Interviewer: How does a nanobody grip a surface where hydrophobic side chains lie beside an acidic loop? That is the problem posed by this site on a TrkA family potassium uptake protein from Spirochaetota.

The target sequence is: METNKNFAVIGLGEFGSRICEVLVDGGASVVAFDHDIQAVERIKKIVPAAMLVETTNEEALLKAPLDDVEVAIVAIGNNIEASVLTTTLLKQRDIPYVLARAVSPLHATVLRRVGANEVLNIEISAATRIARRLISPDVMDSITVTKDFSIREIIVPKFFIGKTVGTLALKEKFNITLIALVRMDLDIDSVGNPVKQEAMHYPEDDFELREGDKLFLIGSNIKLEEFRNM

The starting nanobody is: QVQLVESGGGLVQAGGSLRLSCAASGLTFSNYALGWFRQAPGKEREFVAAISRKGRTHYADSVKGRFTISRDNSKNTQYLQMNSLKPEDTAVYYCAAGKFFAFEDESLVDYWGQGTQVTVSS

The two are predicted to dock like this:
Amino acid sequence: METNKNFAVIGLGEFGSRICEVLVDGGASVVAFDHDIQAVERIKKIVPAAMLVETTNEEALLKAPLDDVEVAIVAIGNNIEASVLTTTLLKQRDIPYVLARAVSPLHATVLRRVGANEVLNIEISAATRIARRLISPDVMDSITVTKDFSIREIIVPKFFIGKTVGTLALKEKFNITLIALVRMDLDIDSVGNPVKQEAMHYPEDDFELREGDKLFLIGSNIKLEEFRNM
Amino acid sequence: QVQLVESGGGLVQAGGSLRLSCAASGLTFSNYALGWFRQAPGKEREFVAAISRKGRTHYADSVKGRFTISRDNSKNTQYLQMNSLKPEDTAVYYCAAGKFFAFEDESLVDYWGQGTQVTVSS
């Protein structure tokens, strides 16, 4: 449905333009700014309220139609000075929520200091997530829920192979909840050839655990690690 | 179907006062910035006053101190109080609504009223 939030997007490179597209597709009202006329003309096909504004110029920003903007996104990439100055001026306009893109940890720290409510370094975040997945192969996936709690995919410990889900006593012993189980099942395709496929199971207590089964578990990090090491 | 309807126009002597109203149907004013424009015979339409959703106001230099814009969202209505009227204020006055009511940029107006005549005699 239509949102009644008004957004401003500053910096119309790849990241900023994609944000505009998604916001407009979601029914949001968007005003967009760039100091480059070519960028402004390109986005006008999607955002009618696209304007040529030098947002590091305080006078120009004061005249911009920001009075009713609830969320501003500073999507400026490589120009750290422009990023920081624009963020500062937007906070001086009393915009309630300013999200800013950072290109380095120092840039992120400065953006927070000048008042950004949210700071993203997309490259660092993605690289961190990928690298952690690659160095922890027995923990196939992990989703942080809180600092101390996670959702993890764990290969069934050797001790439990041949036992049932009920004998795990996950809640009683570990305060862990089993969400689902993934198993490589042998199946027959439409032409009669054997094929191995991953199958998702939501098992009851009598379900027998087999070697190679993957358990999706939610619980505290400490208890998940205790379970994994059995 | 969106409709903005102005009222309160008419003939008034110089130095007098007039209050314009604009009521909306098919549109919830609380979601919009609101404003007034005017067009004198033979001239281009010009910005008069605007009020944001949060109540911040802006006025054209020619009307500052004489005109006051206000809004009553519970009645889905905006108002323009015009004091110390001059013959130069004679025009058709238009109610306007937009999501981003940028001062003086008509391209950001989403909805217009039909206009009401204000005539100030000397």

Designer: It has to cover nonpolar surface while compensating polar groups for the water they lose. Every structure and binding outcome here is computed, not measured. Numbering is sequential along each chain, with no antibody scheme.

Interviewer: In the binder's CDR3, F100 lies against target N6, S29, V30 and V31. Does F100A help or harm binding?

Designer: It harms predicted binding severely, and no reliable pose emerges. A methyl group presumably cannot cover those strand residues as the ring does. The starting design remains the incumbent, the best so far, on which the next variant is built.

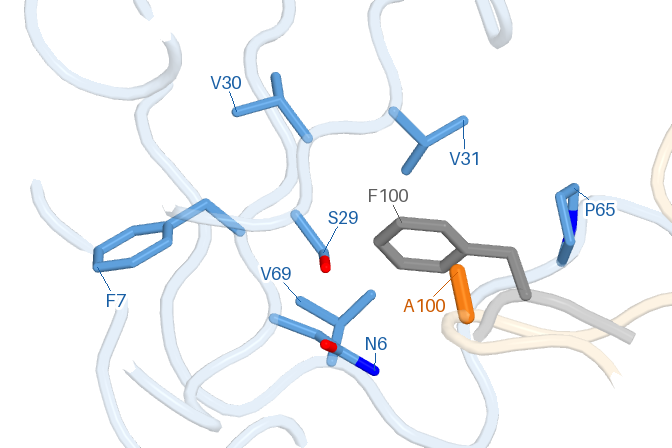
F100A overlaid on the earlier pose near target N6, S29, V30 and V31, with the old side chain gray, the new orange and target residues blue. Dashes in these pictures mark polar contacts in a single prediction; a bond that most other predictions lack is treated as absent in the text.

Interviewer: R53 in CDR2 forms a salt bridge with target E70 and hydrogen bonds with the backbone of N4 and D68. Predict the consequence of R53F for engagement.

Designer: Probably weaker engagement, so R53 stays. The pose is uncertain, but phenylalanine offers neither charge nor side-chain hydrogen bonds, which likely suits this acidic patch poorly.

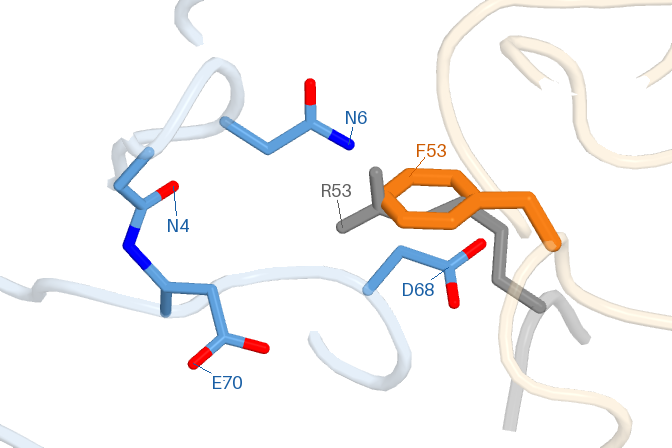
R53F beside target N4, D68 and E70.

Interviewer: F101 in CDR3 has no steady target contact. Would you expect F101E to loosen the hold?

Designer: No, it is predicted to tighten it, and this becomes the incumbent. E101 meets target P65 and D67 and hydrogen-bonds to the backbone of L66 and D67. Those bonds plausibly outweigh repulsion from target D67 and D68. Binder S52, K54 and F103 also gain contacts, while A102 leaves target P65.

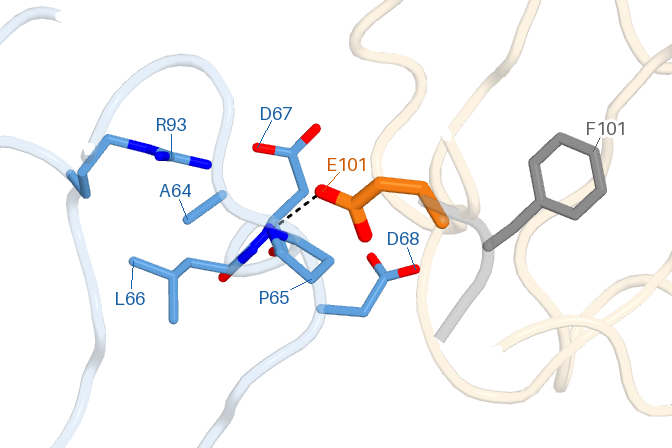
F101E beside target P65, L66, D67 and D68.

Interviewer: In CDR3, D105 grazes target M51, S107 grazes target P48 and A49, and L108 rests on target A49 and P65. How does binding shift with D105Y/S107G/L108F?

Designer: Downward in the prediction, so the incumbent stands. Y105 meets target M51, F108 covers target V31, A49 and M51, and G107 skims target P48. However, binder E101 loses its bond to target L66 and its packing against D67, which may cost more than the rings gain.

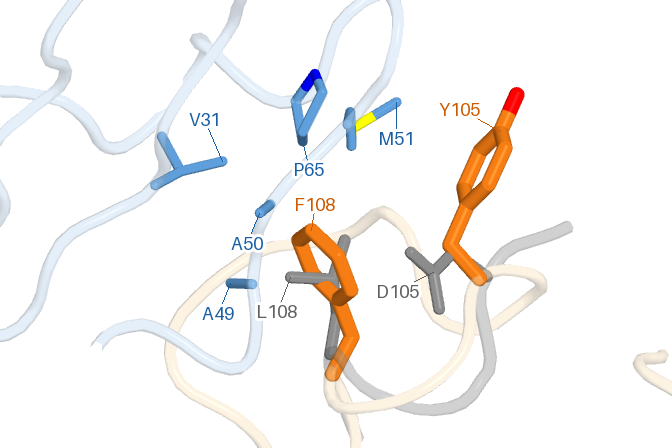
L108F and D105Y near target V31, A49 and M51.

Interviewer: Binder R53 now pairs with both target D68 and E70. Is R53K better, worse or the same as the incumbent?

Designer: About the same, as modelled, and arginine is kept. K53 lacks the salt bridges but still lies against target D68 and bonds to it through its own backbone. Given the phenylalanine result, a flexible positive side chain may matter more than particular bridges.

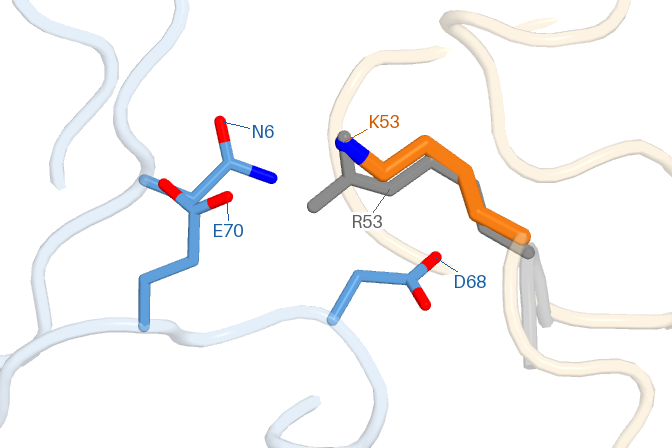
R53K near target D68 and E70.

Interviewer: In CDR3, A102 now lacks a steady contact, D105 grazes target M51, and L108 rests on target A49 and P65. Tell me plainly whether A102G/D105Y/L108F helps or harms.

Designer: It helps predicted binding, and all three mutations carry forward. Y105 meets target M51, F108 spans target V31, A49, A50, M51 and P65, and G102 brushes target P65. Binder F103 leaves target K63, but E101 keeps its bonds. Glycine may let the loop seat both rings, though the earlier variant with these rings also differs at 107.

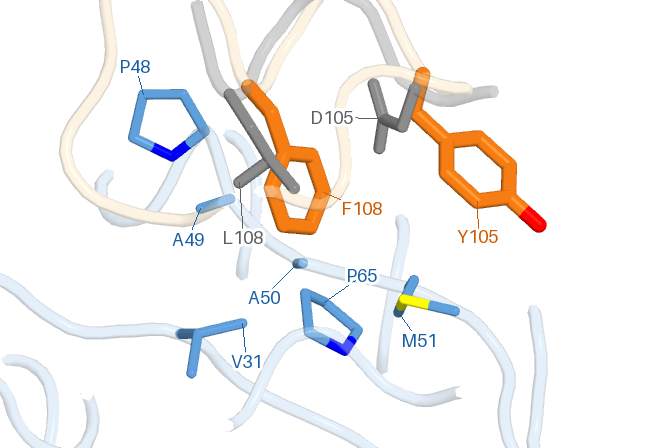
L108F and D105Y near target V31, A49, A50, M51 and P65.

Interviewer: N31 in CDR1 has no steady contact, while binder S107 now hydrogen-bonds to the backbone of target P48. What do you predict for N31E/S107G?

Designer: Probably stronger engagement, giving a new incumbent. The contacts don't explain it: E31 finds no steady partner, G107 only skims target P48 and A49, and binder F108 loses target A50. Neither mutation can be credited alone.

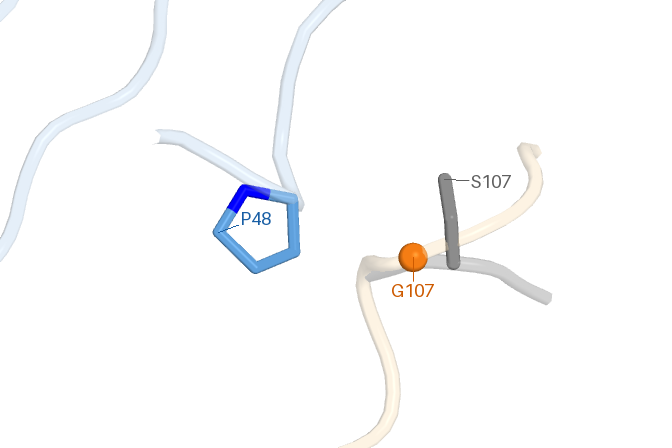
S107G beside target P48.

Interviewer: With binder G107 just skimming target P48 and A49, would G107V loosen the hold?

Designer: Yes, the modelled hold loosens greatly, so glycine stays. V107 does rest against target P48, but its branched side chain may restrict the loop's shape. An added contact need not be a gain.

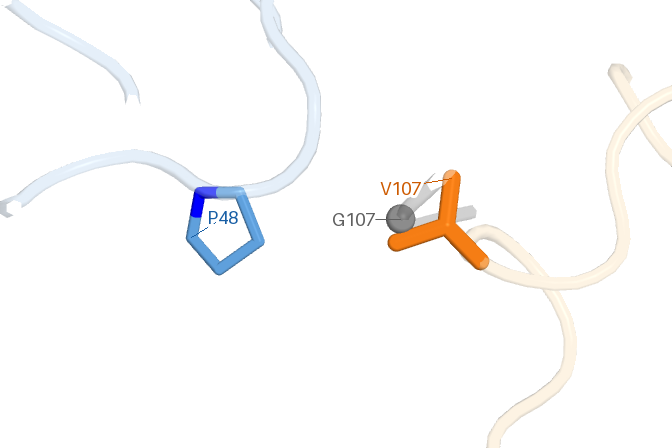
G107V beside target P48.

Interviewer: A33 in CDR1 grazes target D68, and G107 grazes target P48 and A49. How does binding shift, if at all, with A33V/G107P?

Designer: Sharply downward in the prediction, with no dependable pose, so neither is kept. Valine might crowd the acidic loop, or proline might distort CDR3.

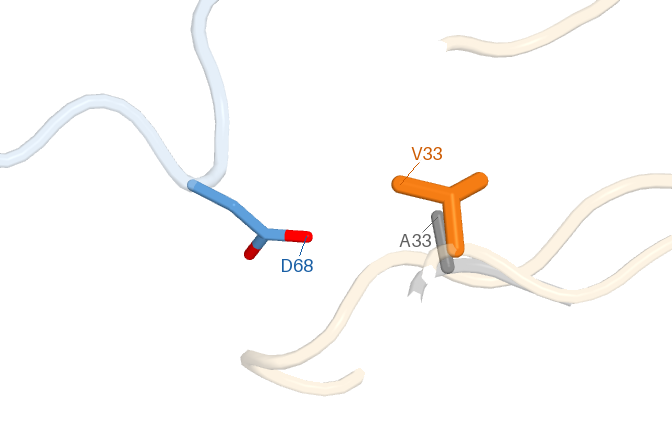
A33V overlaid on the earlier pose near target D68.

Interviewer: In CDR3, K99 touches target S29 and bonds through its backbone to target N6. F100 covers target N6, S29, V30, V31 and V69, and F108 covers target V31, A49, M51 and P65. Is K99L/F100I/F108Y better, worse or the same?

Designer: Far worse by prediction, and the incumbent stands. No trustworthy pose emerges. Isoleucine lacks the flat ring and tyrosine brings a hydroxyl to a nonpolar patch, but any of the three mutations could be responsible.

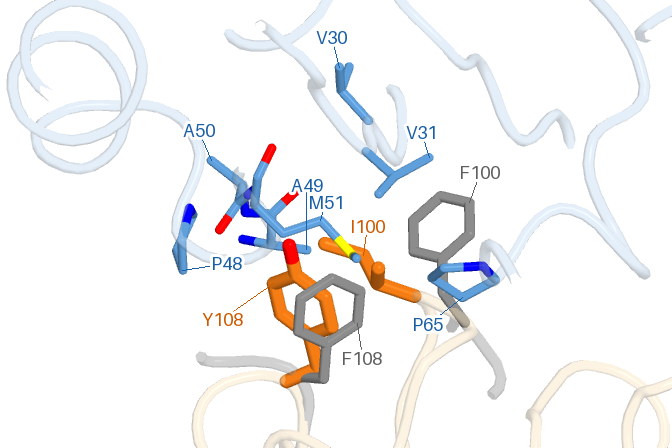
F100I and F108Y overlaid on the earlier pose near target V30, V31, A49, M51 and P65.

Interviewer: Binder E101 touches target P65 and D67 and bonds to the backbone of L66 and D67. Does E101V help or harm?

Designer: It harms computed binding, so glutamate stays. V101 keeps the packing but cannot make those bonds, and binder K54 loses its bond to the backbone of target D67. As with phenylalanine here, avoiding charge repulsion seems worth less than bonding to the backbone.

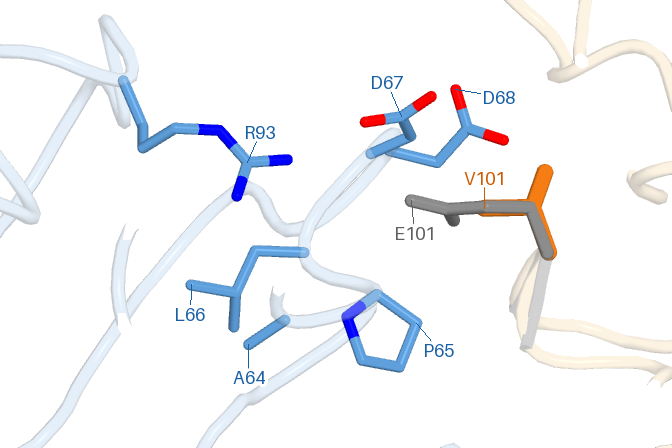
E101V beside target P65, L66, D67 and D68.

Interviewer: Binder Y105 rests on target M51, and G107 skims target P48 and A49. Predict the consequence of Y105N/G107P.

Designer: Probably much weaker engagement, leaving the incumbent in place. Neither new residue touches the target steadily. Losing the ring, stiffening the loop, or both could account for it.

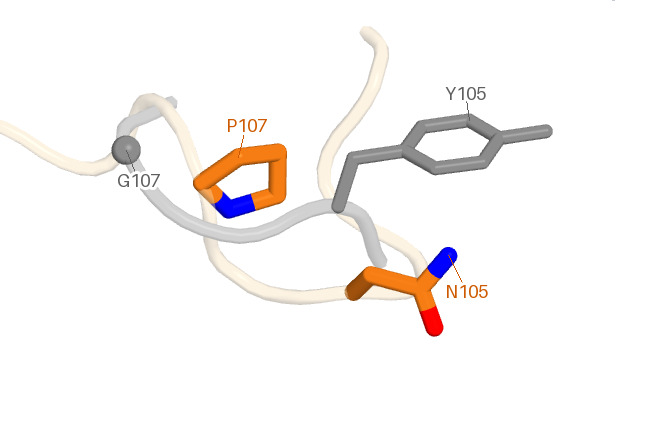
Y105N/G107P, with the old binder overlaid on the new pose.

Interviewer: S52 in CDR2 touches target D67, binder E101 bonds to the backbone of target L66 and D67, and G102 brushes target P65. Would you expect S52Y/E101I/G102R to loosen the hold?

Designer: Yes, greatly in the model, so none is kept. Y52 meets target D67 and D68, while R102 lies along target K63, A64 and P65, bonding to the K63 backbone. But I101 has no steady contact, and binder K54 and R56 lose contacts with the acidic loop. The new packing apparently cannot replace that polar network.

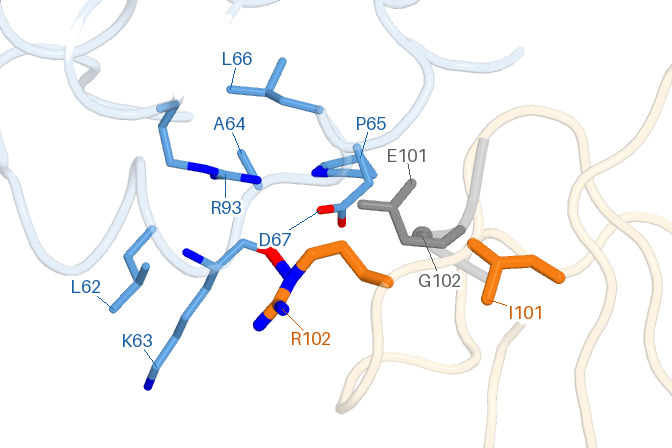
E101I and G102R near target K63, A64, P65, L66 and D67.

Interviewer: Binder F100 covers the target strands around V30 and V31, and F108 the patch around target M51. How does binding shift with F100E/F108I?

Designer: Predicted binding falls steeply, with no reliable pose, and both rings stay. Burying a carboxylate against valines is likely costly, and isoleucine may fill its patch poorly.

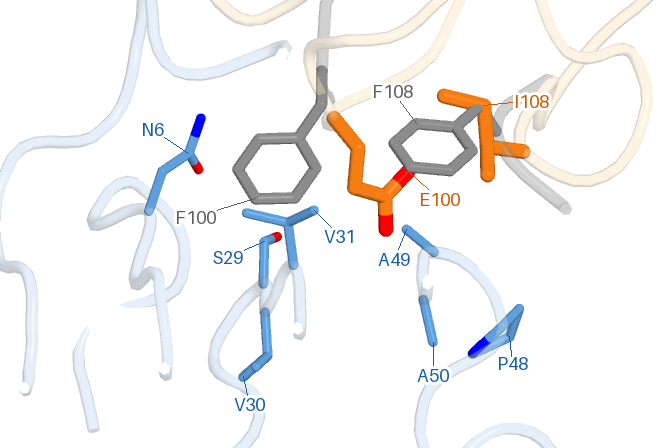
F100E/F108I overlaid on the earlier pose near target N6, S29, V30, V31 and A49.

Interviewer: Binder Y105 lies against target M51. Is Y105M better, worse or the same?

Designer: Far worse, as computed, so tyrosine stays. M105 still meets target M51. Farther away, binder R56 and H58 lose their salt bridge and hydrogen bond to target D67, while binder S52 and K54 gain contacts there. The ring may help orient the whole binder, though the local contacts don't explain so large a drop.

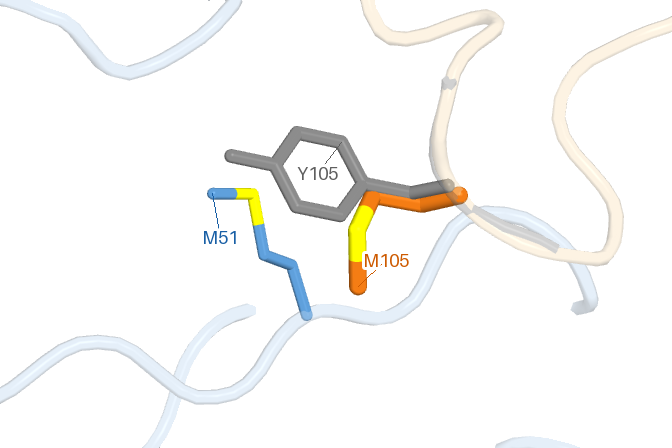
Y105M beside target M51.

Interviewer: R56 in CDR2 forms a salt bridge with target D67, close to target R93. In CDR3, E106 grazes target K44, P48 and A50, and G107 grazes target P48 and A49. Does R56Y/E106K/G107M help or harm?

Designer: It harms predicted binding severely, and the incumbent stands. Without a dependable pose, the candidate causes are the missing salt bridge, a positive charge near target K44, and bulk at 107.

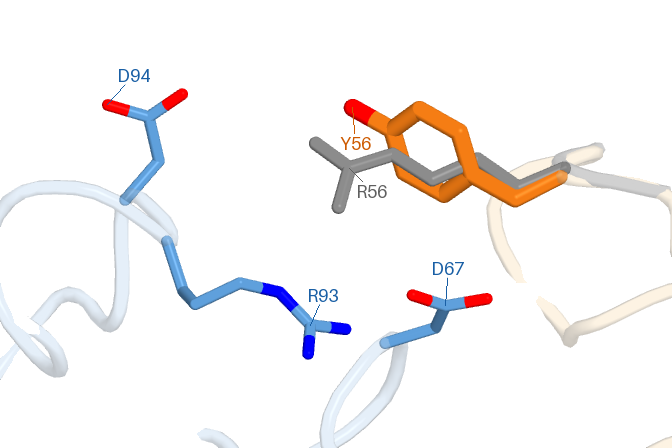
R56Y overlaid on the earlier pose near target D67, R93 and D94.

Interviewer: Binder F100 reaches from target N6 and S29 to V30, V31 and V69, and F108 spans target V31, A49, M51 and P65. What do you predict for F100H/F108M?

Designer: Probably much weaker engagement, so neither is kept. H100 touches target N6 and V31 and hydrogen-bonds to S29, but loses V30 and V69. M108 retains only target A49 and M51. Reduced hydrophobic coverage is the likely cause.

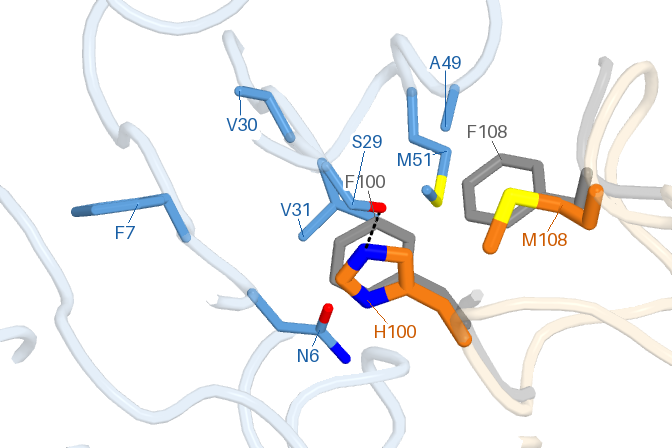
F100H/F108M near target N6, S29, V31, A49 and M51.

Interviewer: Which design comes out best overall?

Designer: The one carrying N31E/F101E/A102G/D105Y/S107G/L108F. It is predicted to bind far better than the start, with a confidently modelled interface.

Its sequence is: QVQLVESGGGLVQAGGSLRLSCAASGLTFSEYALGWFRQAPGKEREFVAAISRKGRTHYADSVKGRFTISRDNSKNTQYLQMNSLKPEDTAVYYCAAGKFEGFEYEGFVDYWGQGTQVTVSS

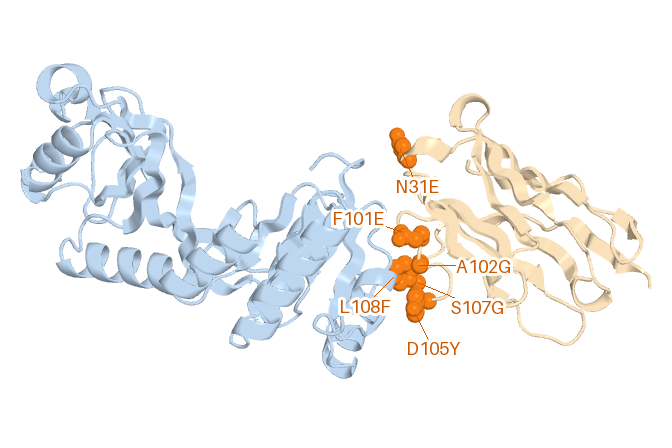
The final complex, with the target pale blue, the binder pale orange and side chains differing from the start as orange spheres.

Interviewer: So what does this target want from a binder?

Designer: The predictions favor aromatic rings over its hydrophobic patch: F100 on target V30, V31 and V69, Y105 on target M51, and F108 across target V31, A49, M51 and P65, although 108 only ever changes alongside other positions.

At the acidic loop, they favor binder E101 bonding to the backbone of target L66 and D67, with arginine or lysine at 53. Binder S52, K54, R56 and H58 complete the network around target D67 and D68. Glycines at 102 and 107 suit this arrangement, though the same mutation can appear in both favored and disfavored combinations.

They argue against small or polar replacements at 100, hydrophobic ones at 53 or 101, losing the ring at 105, and bulky or rigid residues at 107.